User: What is the target, and where does the antibody sit on it?

Advisor: It is a bacterial UPF0033 domain-containing protein. The site is mostly helical, with leucines and a phenylalanine among charged and polar side chains, plus a few loop residues. All structures and binding outcomes here are computed, not measured.

User: Here are the sequences, numbered sequentially along each chain rather than by an antibody scheme.

Target: MPADIHCDAELDASGLNCPLPLLKAKLELNRLASGQVLKVIATDAGSQRDFRAFAELAGHQLLREEADQGQYRYWLRKK

Starting Fv: VH: QVQLQESGPGLVKPSETLSLTCTVSGFLGRYYRWHWVRQAPGKGLEWLGVITYNGFTIYNTPFTSRLTISVDTSKNQFSLKLSSVTAADTAVYYCARVDIDDNYHWGQGTLVTVSS VL: EIVLTQSPDFQSVTPKEKVTITCRASQSVYKTLHWYQQKPDQSPKLLIKHTNELLSGIPSRFSGSGSGTDFTLTINSLEAEDAATYYCQQSWNFHLTFGQGTKLEIK

The two are predicted to dock like this:
């Protein structure tokens, strides 16, 4: 098992198609303070492009992304 | 700057369907949300619903039986249909875009009057 | 549904005075509360997003504060052009709601 990154919240967006994993993650970040970390789990491969773009456009930091066996995981630090 | 323009008939008869189109400059981005909001004369703002580029919609509860919001990505347009209108549906109708960082841009609004 | 209640409904104010408008949410919206200005026959204009983030081009006399359920819009030195109706709006979830509005007039 890879070492766990600290996260302050987790969103399971498995089974959802783009853009919903991104939009739900945005709503979850509403609940976090600057510097806190959201972990997101998704199963739509298109989420990789979406979360990379989200971090760039909204100014959040994508700390890590993982992909294996149709599951994608993202750790976003809120600006 | 993005521009949104509402268009459609300004006068609709009672019991008929109100139909409006919002035309957007540029592309309908996959991260934008597209809202319809209305304002009856002298009244406050009332949210009607939201759509994404792939057709995901949420309607305000009082309107779920009468309201349809749709998108046509080939025309850079999204649309509103409100069936069975009454005088209570007379309002200025606005479309609005919100981006992923909560920047809201509004159209100019279009007055729709429901009258015989 | 998240209900936003503004206070006051109406205020007549002398130029250069400080104006405070409040918005109370029926449940916490954290910081996802925005402020609009609307002049007659115009669309709403976003002034402040996320409680206290002033939009580009908005005069610095406007400021916002609060969190959770209690929010305030402040105009530190009122100018004649600030006569308008002000709305708060939340975007905590996909279902947006607006306060009922506060009409601000110049004495």
């Amino acid at each position: 098992m890879p070492a766990d990154i600290h996260c302050d919240a987790e969103l399971d967006a498995s089974g959802l198609n783009c853009p919903l994993p991104l939009l739900k993650a945005k709503l979850e970040l509403n609940r976090l303070a600057s510097g806190q970390v959201l972990k997101v789990i998704a199963t739509d491969a298109g989420s990789q492009r979406d979360f990379r773009a989200f971090a760039e456009l909204a100014g959040h930091q994508l700390l890590r992304e993982e992909a294996d066996q149709g599951q994608y995981r993202y750790w976003l630090r809120k600006k | 700057q993005v521009q949104l323009q509402e268009s459609g008939p300004g006068l609709v008869k009672p019991s008929e369907t109100l139909s409006l189109t919002c035309t957007v400059s540029g592309f309908l981005g996959r991260y934008y949300r597209w809202h319809w909001v209305r304002q009856a004369p002298g009244k406050g703002l009332e949210w009607l619903g939201v759509i994404t580029y792939n057709g995901f919609t949420i309607y305000n509860t009082p309107f779920t039986s009468r309201l349809t919001i749709s998108v046509d990505t080939s025309k850079n347009q999204f649309s509103l249909k409100l069936s069975s209108v009454t005088a209570a549906d007379t309002a200025v109708y606005y479309c609005a875009r919100v981006d992923i960082d909560d920047n809201y841009h509004w159209g100019q609004g279009t007055l729709v009057t429901v009258s015989s | 549904e998240i209900v936003l209640t503004q206070s006051p409904d109406f205020q007549s104010v002398t130029p250069k005075e400080k104006v405070t408008i409040t918005c109370r949410a029926s449940q916490s919206v954290y910081k996802t509360l925005h402020w609009y200005q609307q002049k007659p026959d115009q669309s709403p204009k976003l002034l402040i997003k996320h409680t206290n983030e002033l939009l580009s081009g908005i005069p610095s006399r406007f400021s916002g504060s609060g969190s959770g359920t209690d929010f305030t819009l402040t105009i530190n030195s009122l100018e004649a052009e600030d006569a308008a109706t002000y709305y708060c709006q939340q975007s905590w979830n996909f279902h947006l709601t607006f306060g009922q509005g506060t009409k601000l007039e110049i004495k």

Call the best design so far the template. What is the net effect of giving it heavy-chain R30K and D102Q?

Advisor: A large predicted loss in binding. In the template, heavy-chain Arg30 in CDR-H1 forms a salt bridge with target Asp50, and Asp102 in CDR-H3 forms one with target Lys26. The mutant cannot be placed reliably. Glutamine removes the charge facing Lys26, a plausible cost, but either substitution could be responsible.

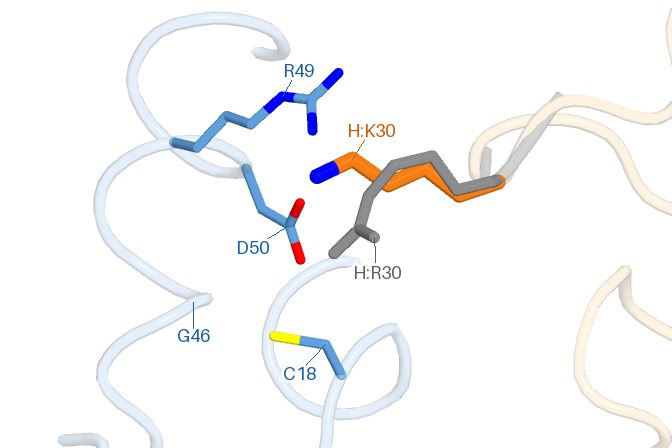
Heavy-chain R30K is laid onto the template's pose near target Arg49 and Asp50, with the old side chain gray, the new one orange and target residues blue. In every panel, a dashed line is a polar contact in that particular model; the text counts only contacts that most of the models share.

User: Can I order heavy-chain Y31K without worrying about losing binding?

Advisor: No, predicted binding drops sharply. Heavy-chain Tyr31 in CDR-H1 rests against target Leu22, Asp50, Ala53 and Leu57. No dependable pose emerges with lysine, which probably cannot cover this largely nonpolar patch as a ring does.

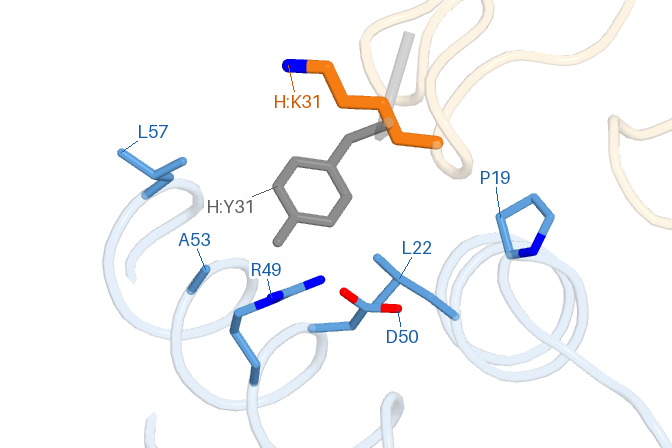
Heavy-chain Y31K is shown with target Leu22, Asp50, Ala53 and Leu57.

User: Does heavy-chain Y31D with light-chain T32L weaken binding?

Advisor: Yes, severely, in the prediction. The pair removes the heavy-chain Tyr31 ring and enlarges light-chain Thr32, a CDR-L1 residue touching target Asn30. The mutant's placement is uncertain, and the two effects cannot be separated.

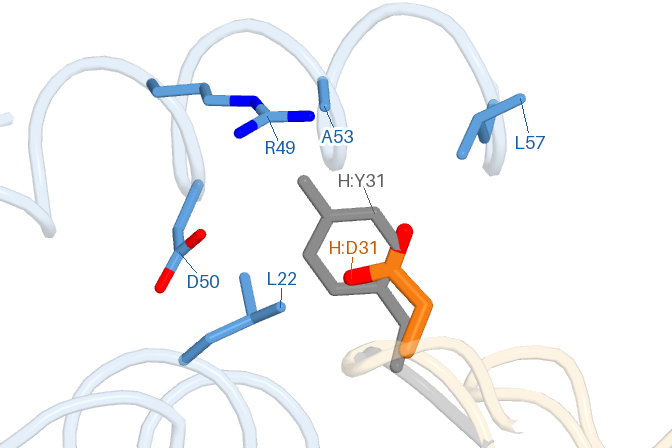
Heavy-chain Y31D is overlaid on the template's pose beside target Leu22, Asp50 and Leu57.

User: Does light-chain N93I compromise recognition of the target?

Advisor: Yes, predicted recognition is badly compromised. Light-chain Asn93 in CDR-L3 only grazes target Leu27, and the mutant has no trustworthy pose. The contacts do not explain so large a loss.

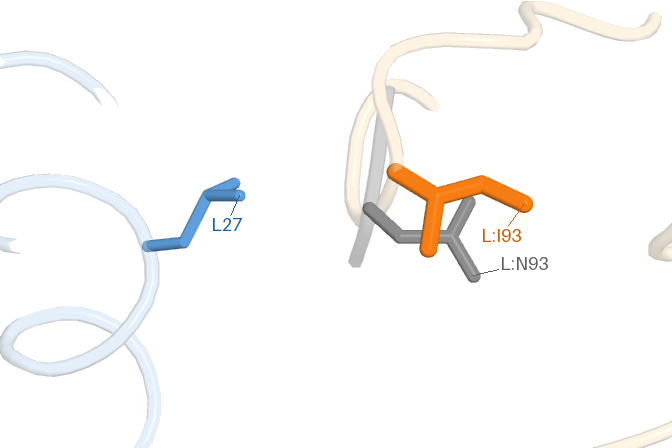
Light-chain N93I is shown beside target Leu27.

User: What is the net effect of heavy-chain R30H and Y31F?

Advisor: Essentially none is predicted, so the template stays. Heavy-chain His30 gives up the salt bridge to target Asp50 but hydrogen-bonds to it, touches target Cys18 and avoids arginine's like-charge approach to target Arg49. Heavy-chain Phe31 keeps target Leu22 and Leu57 while losing Asp50 and Ala53. The tyrosine hydroxyl seems dispensable, at least in this pairing.

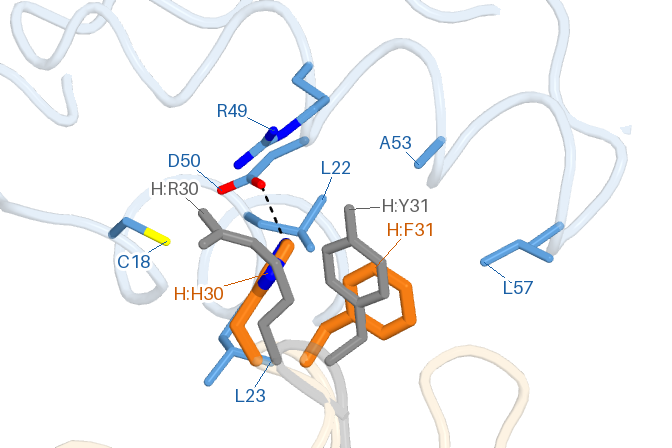
Heavy-chain R30H and Y31F appear with target Cys18, Leu22, Asp50 and Leu57.

User: Can I order light-chain T32Y without risking binding?

Advisor: No, binding is expected to fall steeply. Light-chain Thr32 sits against target Asn30, and with tyrosine the complex is not modelled with confidence. There may be too little room, which would also fit the earlier mutant carrying leucine here.

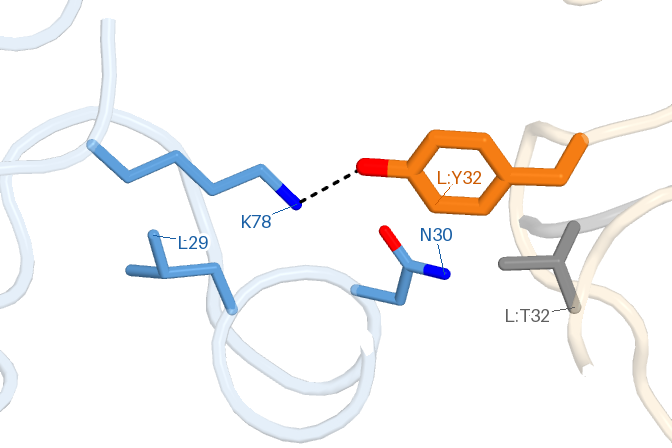
Light-chain T32Y is shown with target Leu29, Asn30 and Lys78.

User: Does heavy-chain I100Q weaken binding?

Advisor: Yes, predicted binding is far weaker. Heavy-chain Ile100 in CDR-H3 lies against target Leu22, Lys26 and Phe54. The mutant's position is unresolved, but a polar amide probably suits these greasy surroundings poorly.

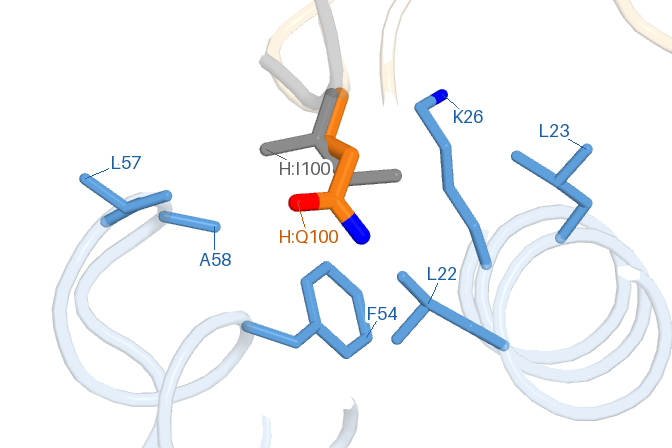
Heavy-chain I100Q is laid onto the template's pose among target Leu22, Lys26 and Phe54.

User: Does heavy-chain I100D with light-chain F94W compromise recognition?

Advisor: Yes, heavily, as modelled. Light-chain Phe94 in CDR-L3 contacts target Leu23 and Leu27 in the template, while the mutant yields no reliable arrangement. Burying a charge near target Phe54 could be enough to explain the loss, so tryptophan's own effect is unknown.

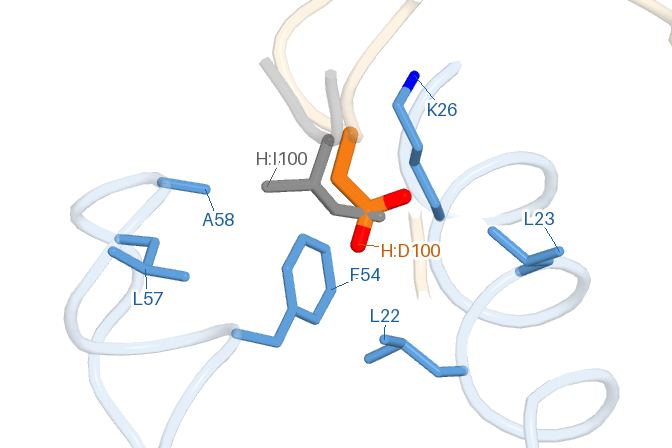
Heavy-chain I100D is overlaid on the template's pose near target Leu22, Lys26 and Phe54.

User: What is the net effect of heavy-chain I100Y?

Advisor: A large predicted gain, and this mutant becomes the template. Tyrosine keeps target Leu22, Lys26 and Phe54 and also reaches Leu23. Elsewhere, heavy-chain Tyr53, Phe56 and Asp101 pick up target Cys18, Leu23 and Ala58, respectively, and heavy-chain Arg33 no longer crowds the like-charged target Lys26. Better packing and less repulsion may both contribute.

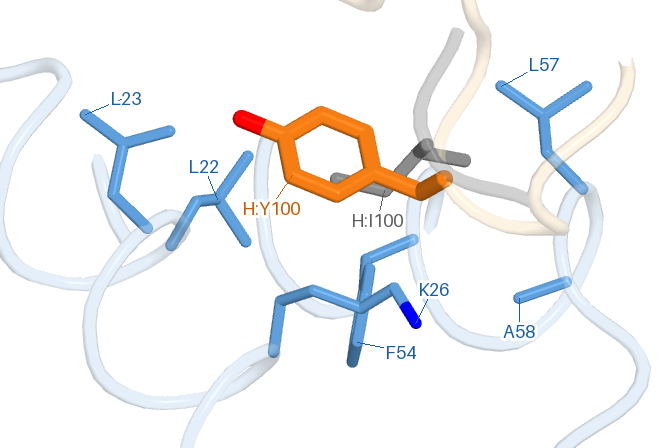
Heavy-chain I100Y is shown with target Leu22, Leu23, Lys26 and Phe54.

User: Can I order heavy-chain D101V and expect to keep binding?

Advisor: No, computed binding falls a long way. Heavy-chain Asp101 in CDR-H3 touches target Ala58 and forms a salt bridge with Lys79, whereas valine makes no lasting contact. Heavy-chain Phe56 and Tyr100 also lose target Leu23, and heavy-chain Tyr31 loses a hydrogen bond to target Asp50. The charge pair may help seat the wider interface.

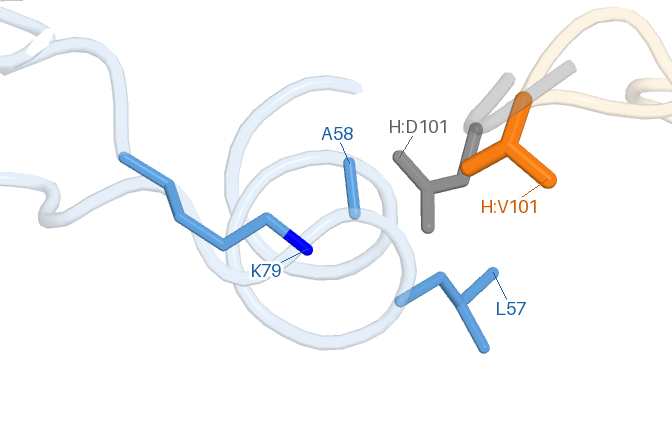
Heavy-chain D101V appears with target Leu57, Ala58 and Lys79.

User: Does heavy-chain R33F weaken binding?

Advisor: No, it strengthens predicted binding and joins I100Y in the template. Both side chains at this CDR-H1 position touch target Leu23, and heavy-chain Tyr100 loses that contact, so the contacts alone do not explain the gain. A neutral ring plausibly suits a spot between target Leu23 and Lys26 better than a positive charge.

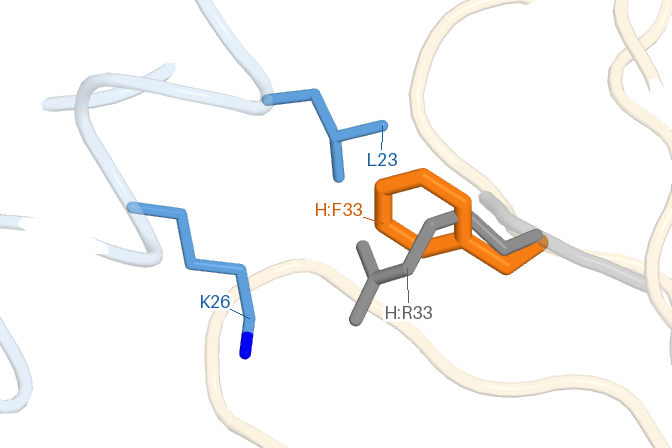
Heavy-chain R33F is shown beside target Leu23 and Lys26.

User: Do heavy-chain N54H and Y100L compromise recognition?

Advisor: No, predicted recognition improves, and both are carried forward. In CDR-H2, heavy-chain Asn54 hydrogen-bonds to the backbone of target Cys18, whereas histidine leans on target Pro19. Heavy-chain Leu100 keeps target Lys26 and Phe54 and trades Leu22 for Leu57. Heavy-chain Phe33 gains target Lys26, while heavy-chain Arg30 loses its salt bridge. Neither substitution can take the credit alone.

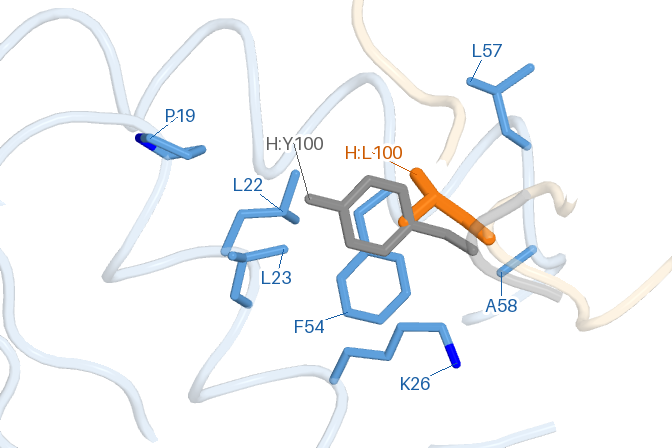
Heavy-chain Y100L is shown with target Leu22, Lys26, Phe54 and Leu57.

User: What is the net effect of heavy-chain Y31W and D101W?

Advisor: A large predicted loss. The pair removes heavy-chain Tyr31's hydrogen bond to target Asp50 and heavy-chain Asp101's salt bridge to target Lys79, and no convincing pose results. Added bulk or lost polar pairing at either position could be the cause.

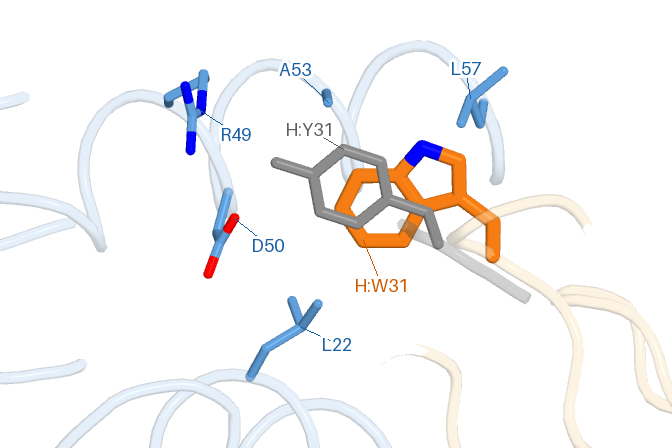
Heavy-chain Y31W appears with target Leu22, Asp50, Ala53 and Leu57.

User: Can I order heavy-chain L100I without worrying about binding?

Advisor: No, predicted binding is much weaker. Isoleucine retains leucine's contacts with target Lys26, Phe54 and Leu57 and adds Leu22 and Ala58, so its contacts do not account for the drop. Branching next to the backbone may fit this loop poorly, consistent with tyrosine also outperforming it.

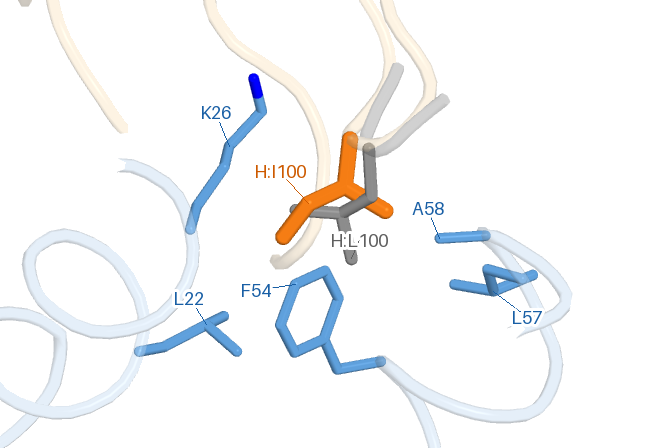
Heavy-chain L100I is shown among target Leu22, Lys26, Phe54, Leu57 and Ala58.

User: Does heavy-chain Y31K weaken binding in the current template?

Advisor: Yes, the predicted loss is again large. Heavy-chain Tyr31 still covers target Leu22, Ala53 and Leu57 and hydrogen-bonds to Asp50, and lysine leaves the placement uncertain. The changes elsewhere apparently do not make up for the missing ring.

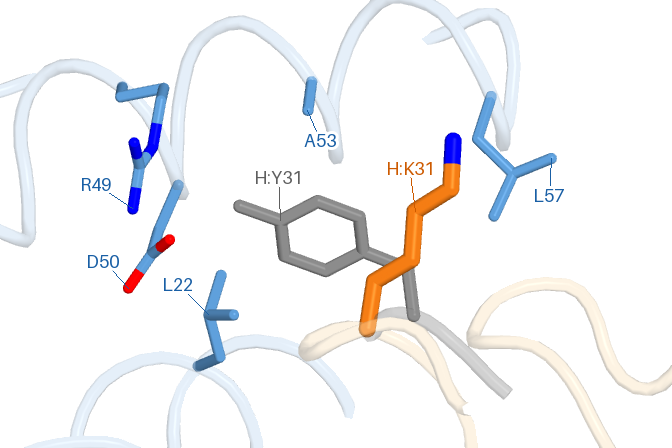
Heavy-chain Y31K appears beside target Leu22, Arg49, Asp50 and Leu57.

User: Does heavy-chain F56Y compromise recognition?

Advisor: No, predicted recognition is about the same, and the template stays. Heavy-chain Phe56 in CDR-H2 lies against target Leu20 and Leu23. Tyrosine keeps both and adds Pro19, suggesting that the shared ring does the work.

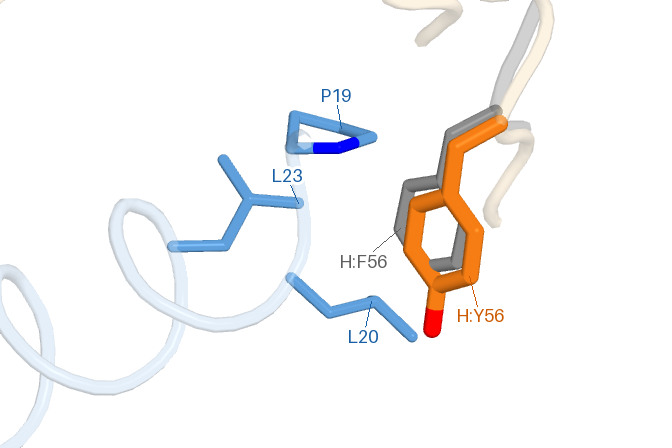
Heavy-chain F56Y is shown with target Pro19, Leu20 and Leu23.

User: Which design is best overall?

Advisor: The one carrying heavy-chain R33F, N54H and I100L relative to the start. Its predicted binding is far better, and its interface is modelled with confidence.

Final Fv: VH: QVQLQESGPGLVKPSETLSLTCTVSGFLGRYYFWHWVRQAPGKGLEWLGVITYHGFTIYNTPFTSRLTISVDTSKNQFSLKLSSVTAADTAVYYCARVDLDDNYHWGQGTLVTVSS VL: EIVLTQSPDFQSVTPKEKVTITCRASQSVYKTLHWYQQKPDQSPKLLIKHTNELLSGIPSRFSGSGSGTDFTLTINSLEAEDAATYYCQQSWNFHLTFGQGTKLEIK

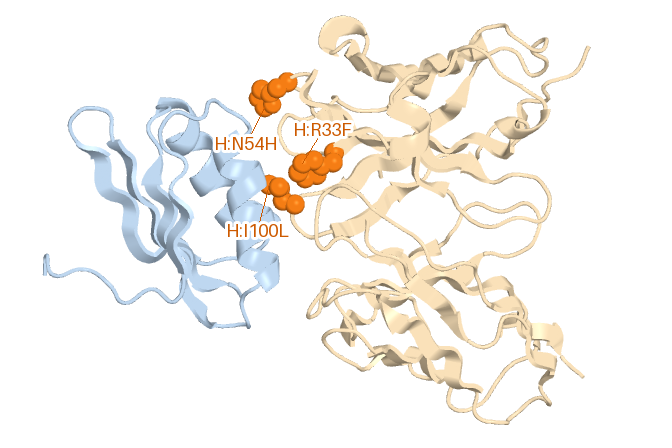
The whole final complex shows the target in pale blue, the binder in pale orange and the side chains that differ from the start as orange spheres.

User: What does this target want from a binder?

Advisor: The predictions favor nonpolar cover for its helical leucines. On the heavy chain, that means tyrosine at 31, or phenylalanine when paired with His30, along with phenylalanine at 33 and either ring at 56. Heavy-chain position 100, facing target Phe54, favors tyrosine or leucine, with the best result coming from leucine alongside His54. The predictions also favor keeping heavy-chain Asp101 opposite target Lys79 and, less certainly, heavy-chain Asp102 opposite target Lys26.

On the light chain, the favored design keeps a small Thr32 by target Asn30, backbone hydrogen bonds from Ser91 and Trp92 to that same residue, and Phe94 against target Leu23 and Leu27.

The predictions argue against lysine at heavy-chain 31, glutamine or isoleucine at 100 and valine at 101, as well as tyrosine at light-chain 32 and isoleucine at 93. Aspartate in the nonpolar patches and added tryptophans also fare poorly, though only paired substitutions speak to those.